Side-chain substitutions in a minibinder against a bacterial recombinase domain

The target was a bacterial resolvase/invertase-type recombinase catalytic domain-containing protein.

Target sequence: MRIYIGYKYTNVADKQALIQKLLEFSSFLEKAGHQTFILGRDIQNWQGSLPLWKTFPAIIGNMLKSDAFVAYITSPVPSKGLEVEKALSAVLGKKRLFVTDSLEGDATAEDSAYVSAGNSVESTASDILAKLK

Starting minibinder sequence: SKEIEREIDRAVRKLGRLLREVSDEISVENAEAFIQLLKFILKFLEDEGKEEYKGAIYFLRKFIKVMEKIKEEIKKAQ

The predicted pose of the binder on its target:
């Protein structure tokens, strides 16, 4: 399947740790035979300064192509970018899963939350794939 | 700029083609919900009024028109 990976980027304290976690997560999904999309990796080159006229078409186009939306949430701080992606995935009828490190914050209000709770990125990827079936 | 507008027009055309390729999987209700989301985002950007949003506003206006047309095509195919 094709998986759109959402994440919070603005106001994340350790952006490098986030990037490494996202890349490791996507690597395990791809090893399992799936395609992944990460806006920062594939469109922005991890530079969050691209204008919205470039990012909106990329977000919409890649969400349309995707079978599932998986949000990897590592911060309780609200993110407008993630909220757009969450709304878009809902109105386009995508399968949705929200991965969080804890039950606190925005992820506890989501439809399909998964708490990683100290699980490895590999274990998390395996569990997410099982739930998307 | 004219170059940016041409790039946006190309992106809108690509999105329109993609949507039509999968339009048999899109209900009229979901197409309408998508249009309303786009209109909400457009209104928000227009109300903010920042110069940096002009390209995104141009994109959204064009793409909403494409979505309205595709919604009508889906409705007629029912």
């Amino acid at each position: 399947m094709r998986i759109y990976i959402g994440y919070k980027y603005t106001n994340v304290a350790d952006k490098q740790a986030l990037i490494q976690k996202l890349l490791e997560f996507s690597s395990f999904l791809e090893k399992a035979g799936h395609q992944t999309f990460i806006l920062g990796r594939d469109i922005q080159n991890w530079q969050g300064s691209l204008p919205l006229w470039k990012t909106f078409p990329a977000i919409i186009g890649n969400m349309l192509k995707s079978d599932a939306f998986v949000a990897y949430i590592t911060s309780p701080v609200p993110s407008k970018g993630l909220e757009v992606e969450k709304a878009l995935s809902a109105v386009l009828g995508k399968k949705r899963l929200f991965v969080t490190d804890s039950l606190e914050g925005d992820a506890t209000a989501e439809d399909s939350a998964y708490v990683s709770a100290g699980n490895s990125v590999e274990s998390t990827a395996s569990d997410i794939l099982a739930k998307l079936k | 700029s004219k170059e940016i507008e041409r790039e946006i027009d190309r992106a809108v055309r690509k999105l329109g083609r993609l949507l039509r390729e999968v339009s048999d999987e899109i209900s009229v209700e979901n197409a309408e919900a998508f249009i309303q989301l786009l209109k909400f985002i457009l209104k928000f950007l227009e109300d903010e009024g920042k110069e940096e949003y002009k390209g995104a506003i141009y994109f959204l206006r064009k793409f909403i028109k494409v979505m309205e047309k595709i919604k009508e095509e889906i409705k007629k195919a029912q």

Every structure and effect here came from computing and comparing predicted interfaces, not from measurement.

The predicted binding outcome for F34W, compared with the starting design, was a loss. Phe34, on the binder's second helix, had rested against the target's Leu88, Val91 and Leu92. With tryptophan there, the binder could not be placed reliably on the target. The larger ring may have been a poor fit for this hydrophobic patch.

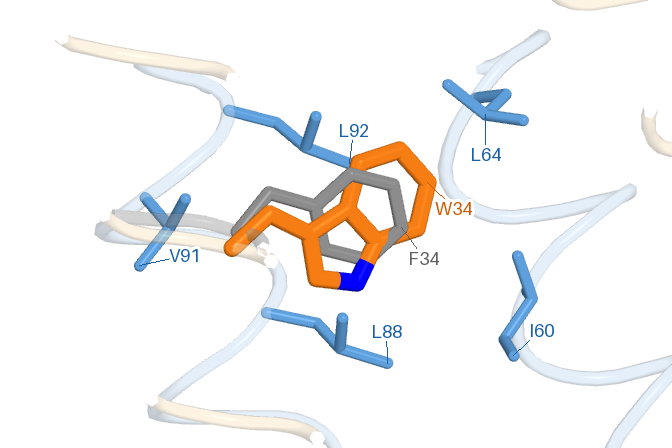
F34W beside target Ile60, Leu64, Leu88, Val91 and Leu92, with the old side chain in gray, the new one in orange and the target's residues in blue. These views use one predicted model apiece and draw its polar contacts as dashes; some don't hold up in repeat predictions, and the text doesn't count them.

G55I read as a drop in predicted affinity. Gly55, on the binder's third helix, had only grazed the target's Trp53, and the isoleucine variant had no dependable binding pose. A branched side chain might have crowded the tryptophan where glycine left room.

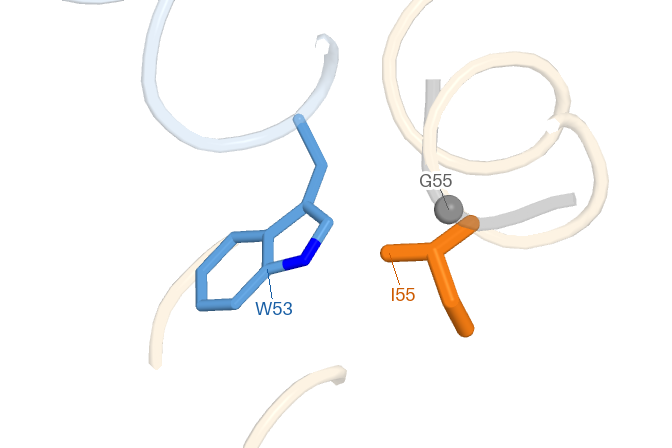
G55I next to the target's Trp53.

After L18A/F34H, the modelled affinity was far lower. Leu18, on the binder's first helix, had lain against target Gly61, Leu64 and Lys65, while binder Phe34 covered the patch around target Leu88. The variant's placement was uncertain. Shortening one side chain and making the other more polar plausibly weakened two hydrophobic contacts at once, though their shares of the loss could not be separated.

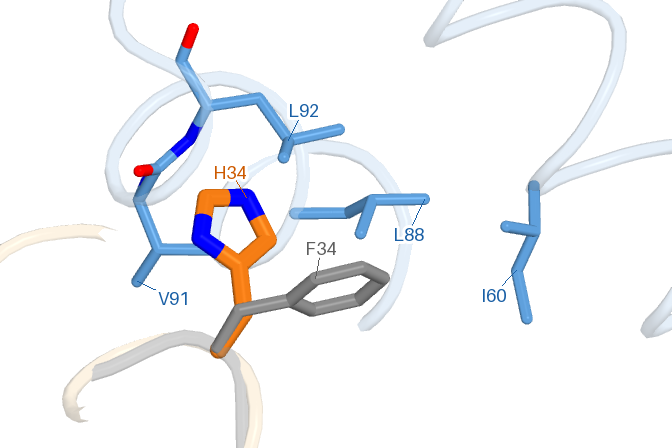
F34H laid onto the earlier design's pose, with target Ile60, Leu88, Val91 and Leu92.

Next came L15I, and the prediction was reduced binding. The binder's Leu15 had reached from the first helix to target Pro57 and Ile60, and no trustworthy pose emerged with isoleucine. The two residues are the same size, but isoleucine branches closer to the backbone, so shape probably mattered here.

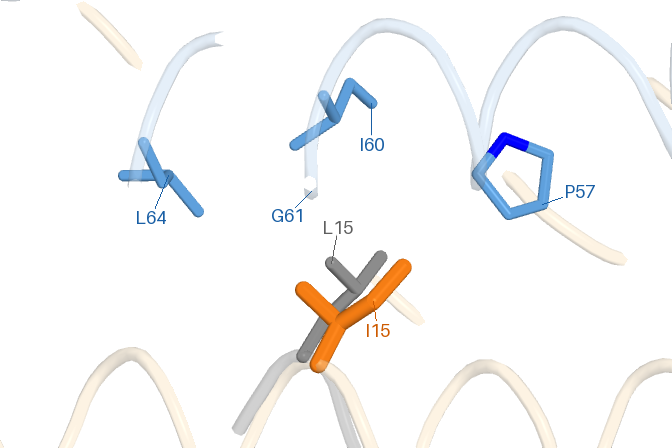
L15I among target Pro57, Ile60, Gly61 and Leu64.

For I8V/K14E, the computed outcome against the starting design was a gain. Both positions lay on the binder's first helix. Val8 kept the contact that Ile8 had made with target Trp53, and position 14 had no consistent target contact as lysine or glutamate. Elsewhere, binder Leu45 picked up target Leu52. Neither substitution could be credited alone, and both were carried forward in the running best.

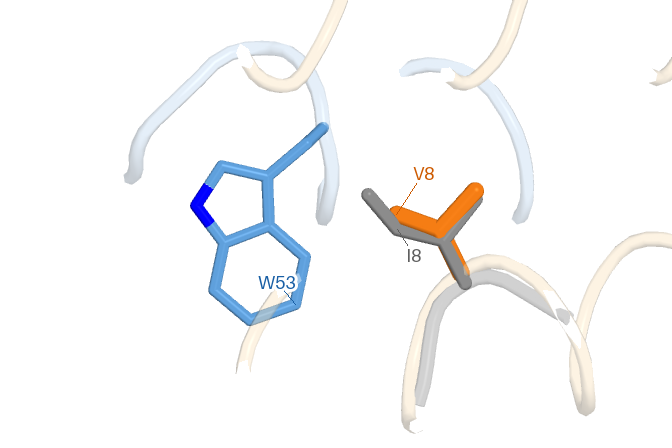
I8V beside the target's Trp53.

The reading on G55L was a loss in expected affinity. Leucine settled against the target's Trp53, which the binder's Gly55 had scarcely reached, so the added contact did not explain the result. Together with G55I, this suggested that bulk was unwelcome at this position.

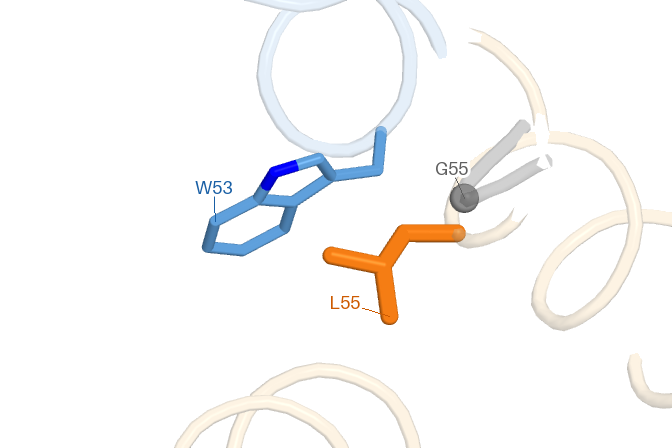
G55L with the target's Trp53.

With F44D, predicted affinity fell sharply. Phe44, on the binder's second helix, had only brushed target Lys80. Aspartate formed a salt bridge with that lysine, but the binder shifted, and its Leu18, Ala33 and Phe34 lost their respective contacts with target Lys65, Val91 and Leu92. The charge pair apparently could not make up for packing lost across the interface.

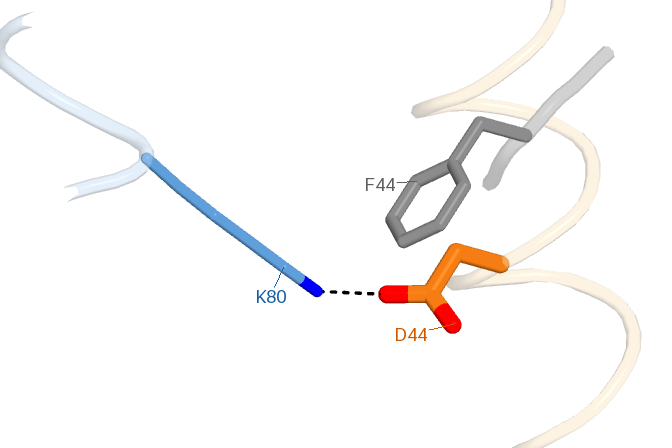
F44D beside the target's Lys80.

The call on Q36Y was essentially no change in predicted binding. Neither glutamine nor tyrosine held a lasting contact with the target from this spot on the binder's second helix. Binder Leu45 lost touch with target Leu52 at no evident cost, and the running best kept its glutamine.

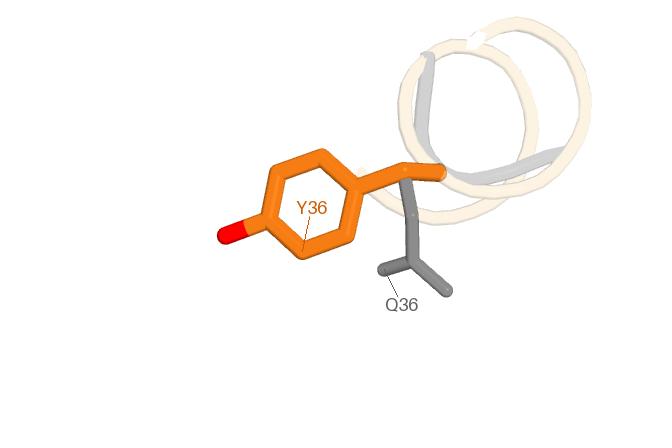
Q36Y, with no target residue near enough to draw.

Set against the running best, L37W was a predicted loss. Leu37, on the binder's second helix, had met target Ala87 and Leu88. Tryptophan kept both and also reached target Val84, but binder Ala33 came away from target Val91. The bulky ring may have propped the neighbouring helical turn off the surface.

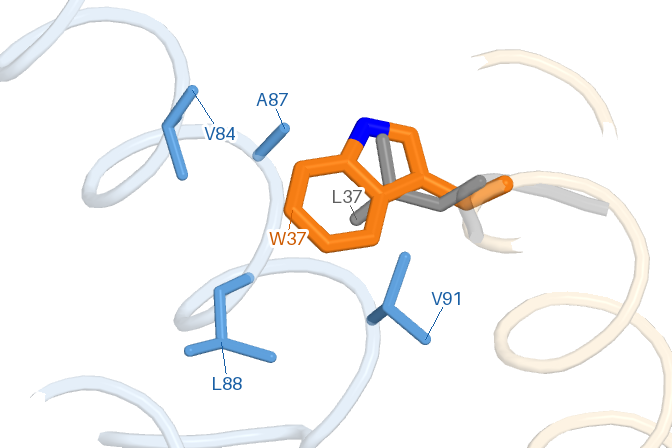
L37W among target Val84, Ala87, Leu88 and Val91.

A11I/F59S read as a large loss in computed affinity. Ala11, on the binder's first helix, had touched target Pro57, and Phe59, on its third, had nestled against target Phe56, Pro57 and Ile60. The variant could not be positioned with confidence. Replacing an aromatic ring with a small polar serine was a plausible cause, but the isoleucine could also have contributed.

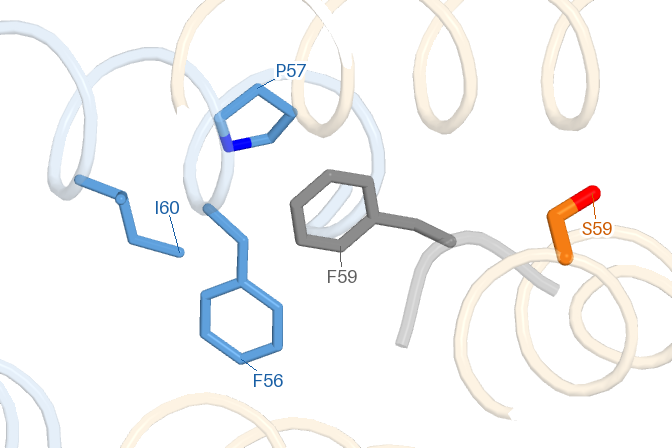
F59S laid onto the earlier design's pose, with target Phe56, Pro57 and Ile60.

After E25K, the predicted affinity was higher. Position 25, on the binder's first helix, made no persistent target contact before or after, although binder Asn30 now leaned on target Val91. The charge reversal presumably acted indirectly, in a way the contacts did not reveal. E25K joined I8V/K14E in the running best.

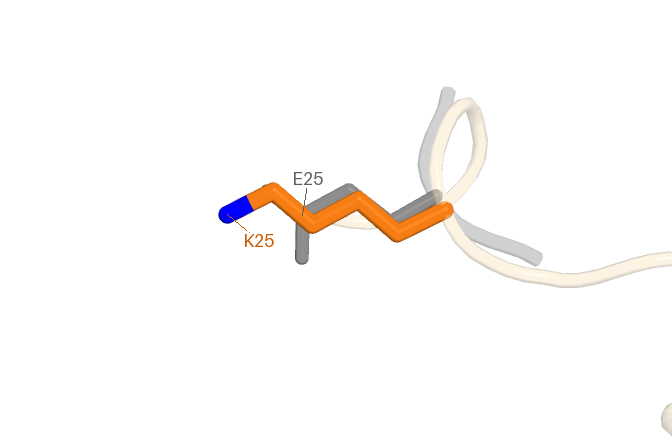
E25K, with no target residue close enough to show.

Then came N30W, predicted to reduce binding greatly. Asn30, on the binder's second helix, had sat against target Val91. Tryptophan made a hydrogen bond to that residue's backbone and touched target Leu92, while binder Leu37 gained contact with target Leu88. However, binder Ala33, Ile41 and Leu45 parted from target Val91, Val84 and Leu52, respectively. Accommodating the large ring seemed to unsettle packing along the helix.

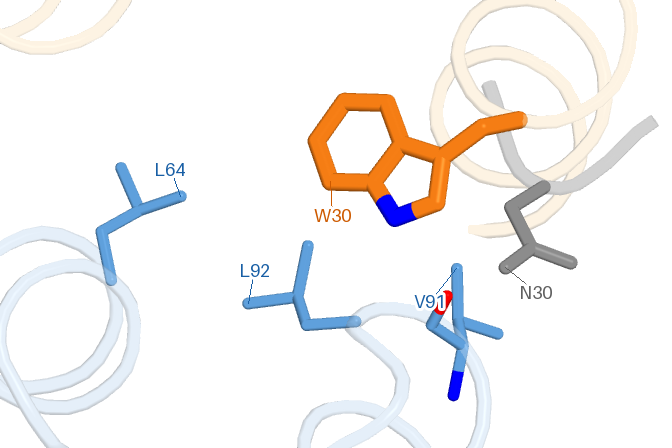
N30W with target Leu64, Val91 and Leu92.

The modelled outcome for A11Y, relative to the running best, was a wash. Tyrosine preserved the contact between binder Ala11 and target Pro57 and added one with target Trp53. The position appeared to have room for a ring without benefiting from it, and alanine stayed.

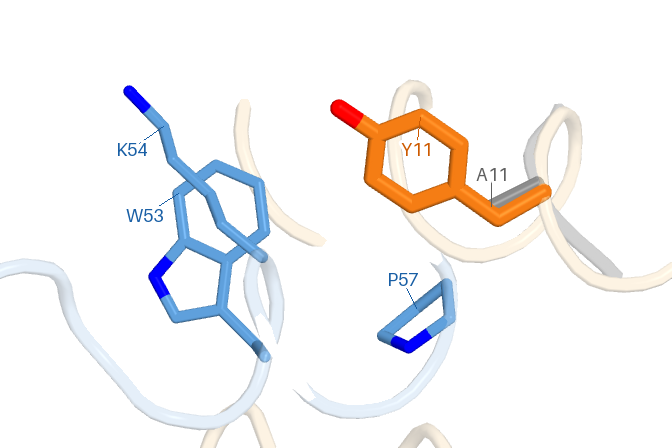
A11Y near target Trp53, Lys54 and Pro57.

The reading on L18D/A56M was lower predicted affinity. Binder Leu18 had been resting on target Lys65, whereas aspartate only skimmed that lysine and the neighbouring Leu64. On the binder's third helix, Met56 touched target Leu52 and Phe56, as alanine had. Binder Ile41 lost target Phe56 and Val84, and binder Leu45 lost target Leu52. Either the short charged side chain or crowding by methionine could have been responsible.

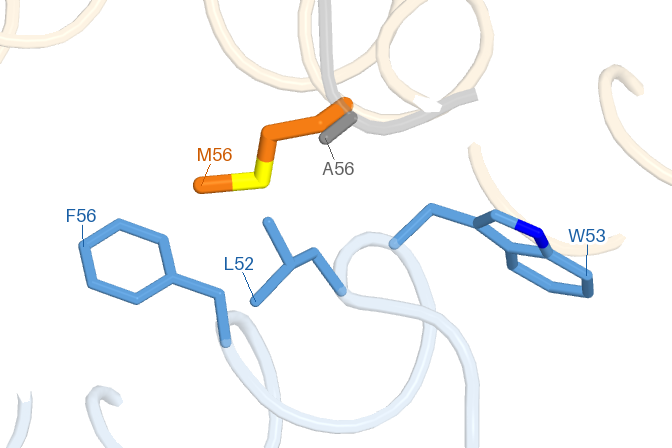
A56M among target Leu52, Trp53 and Phe56.

With L19A, the expected affinity rose. Leu19, on the binder's first helix, had pressed against target Leu64, which alanine hardly reached. Binder Leu18 now engaged target Gly61 and Leu64, and binder Leu37 met target Leu88, though binder Ile41 let go of target Val84. Trimming one side chain may have allowed its neighbour to seat more closely. L19A was added to the running best.

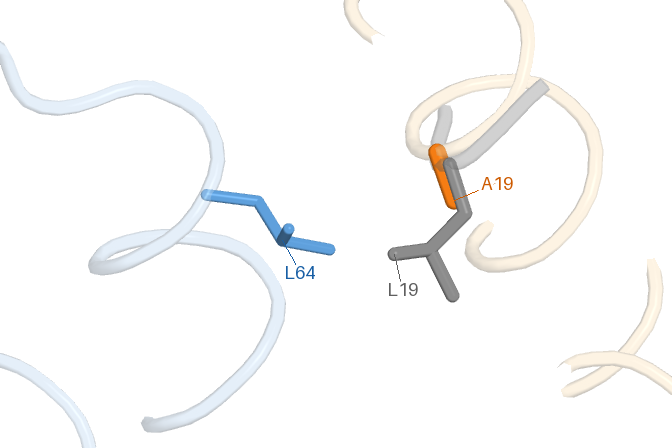
L19A beside the target's Leu64.

For N30A/G55L, the predicted call was much weaker binding. In the running best, binder Asn30 both touched target Val91 and hydrogen-bonded to its backbone, while alanine kept only a glancing contact. Binder Leu55 again lay against target Trp53, which glycine had just skirted. G55L alone had cost less in an earlier design, hinting that losing the asparagine added to the damage, but N30A was never isolated.

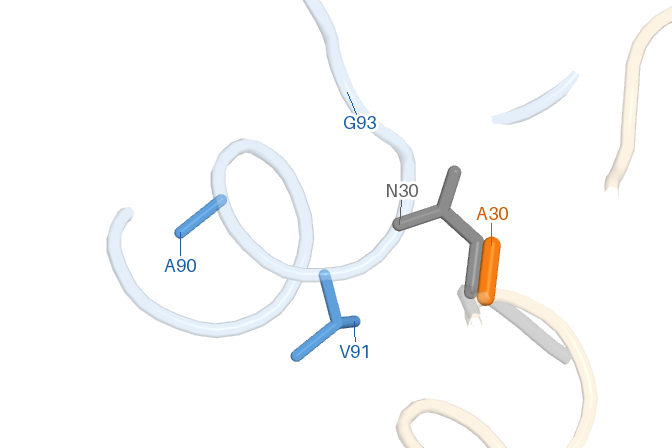
N30A with target Ala90, Val91 and Gly93.

The best design overall carried I8V/K14E/L19A/E25K. It ranked far above the start in predicted binding, and its interface was modelled with confidence.

Final minibinder sequence: SKEIEREVDRAVRELGRLAREVSDKISVENAEAFIQLLKFILKFLEDEGKEEYKGAIYFLRKFIKVMEKIKEEIKKAQ

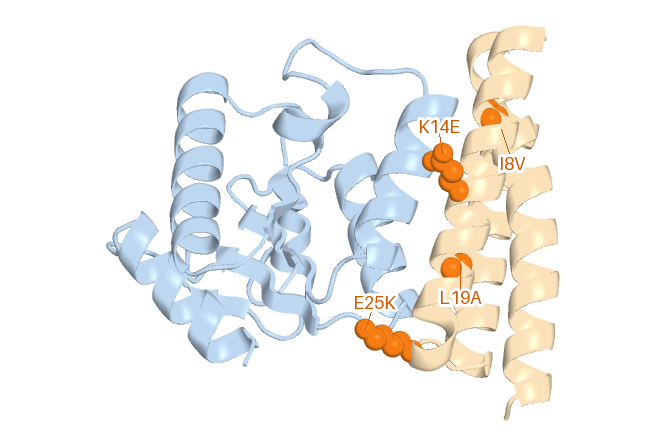
The whole final complex, with the target in pale blue, the binder in pale orange and the side chains that differ from the start as orange spheres.

The predictions favored a largely hydrophobic binder face spread across three helices. On the first, Ile4, Glu7 and Val8 gathered around target Trp53, binder Ala11 and Leu15 together covered target Pro57 and Ile60, and binder Leu18 spanned target Gly61, Leu64 and Lys65. On the second, Ala33, Phe34 and Leu37 covered the target's Ala87, Leu88, Val91 and Leu92 patch, with binder Asn30 supplying a hydrogen bond to the target's Val91 backbone. Binder Ile41 and Leu45 joined Tyr53, Ala56, Phe59, Leu60 and Phe63 of the third helix over the surface formed by target Leu52, Phe56, Pro57 and Ile60.

Among the side chains compared, the predictions preferred leucine at binder positions 15 and 37, phenylalanine at 34 and 44, asparagine at 30, alanine at 19 and glycine at 55. Support for binder Val8, Glu14, Leu18, Ala56 and Phe59 came only from paired substitutions, while Lys25 helped without steadily touching the target. The changes to avoid were tryptophan at 30, 34 or 37, isoleucine at 15, bulk at 55 and aspartate at 44. A new salt bridge, hydrogen bond or ring contact did not improve predicted binding when the wider hydrophobic packing suffered.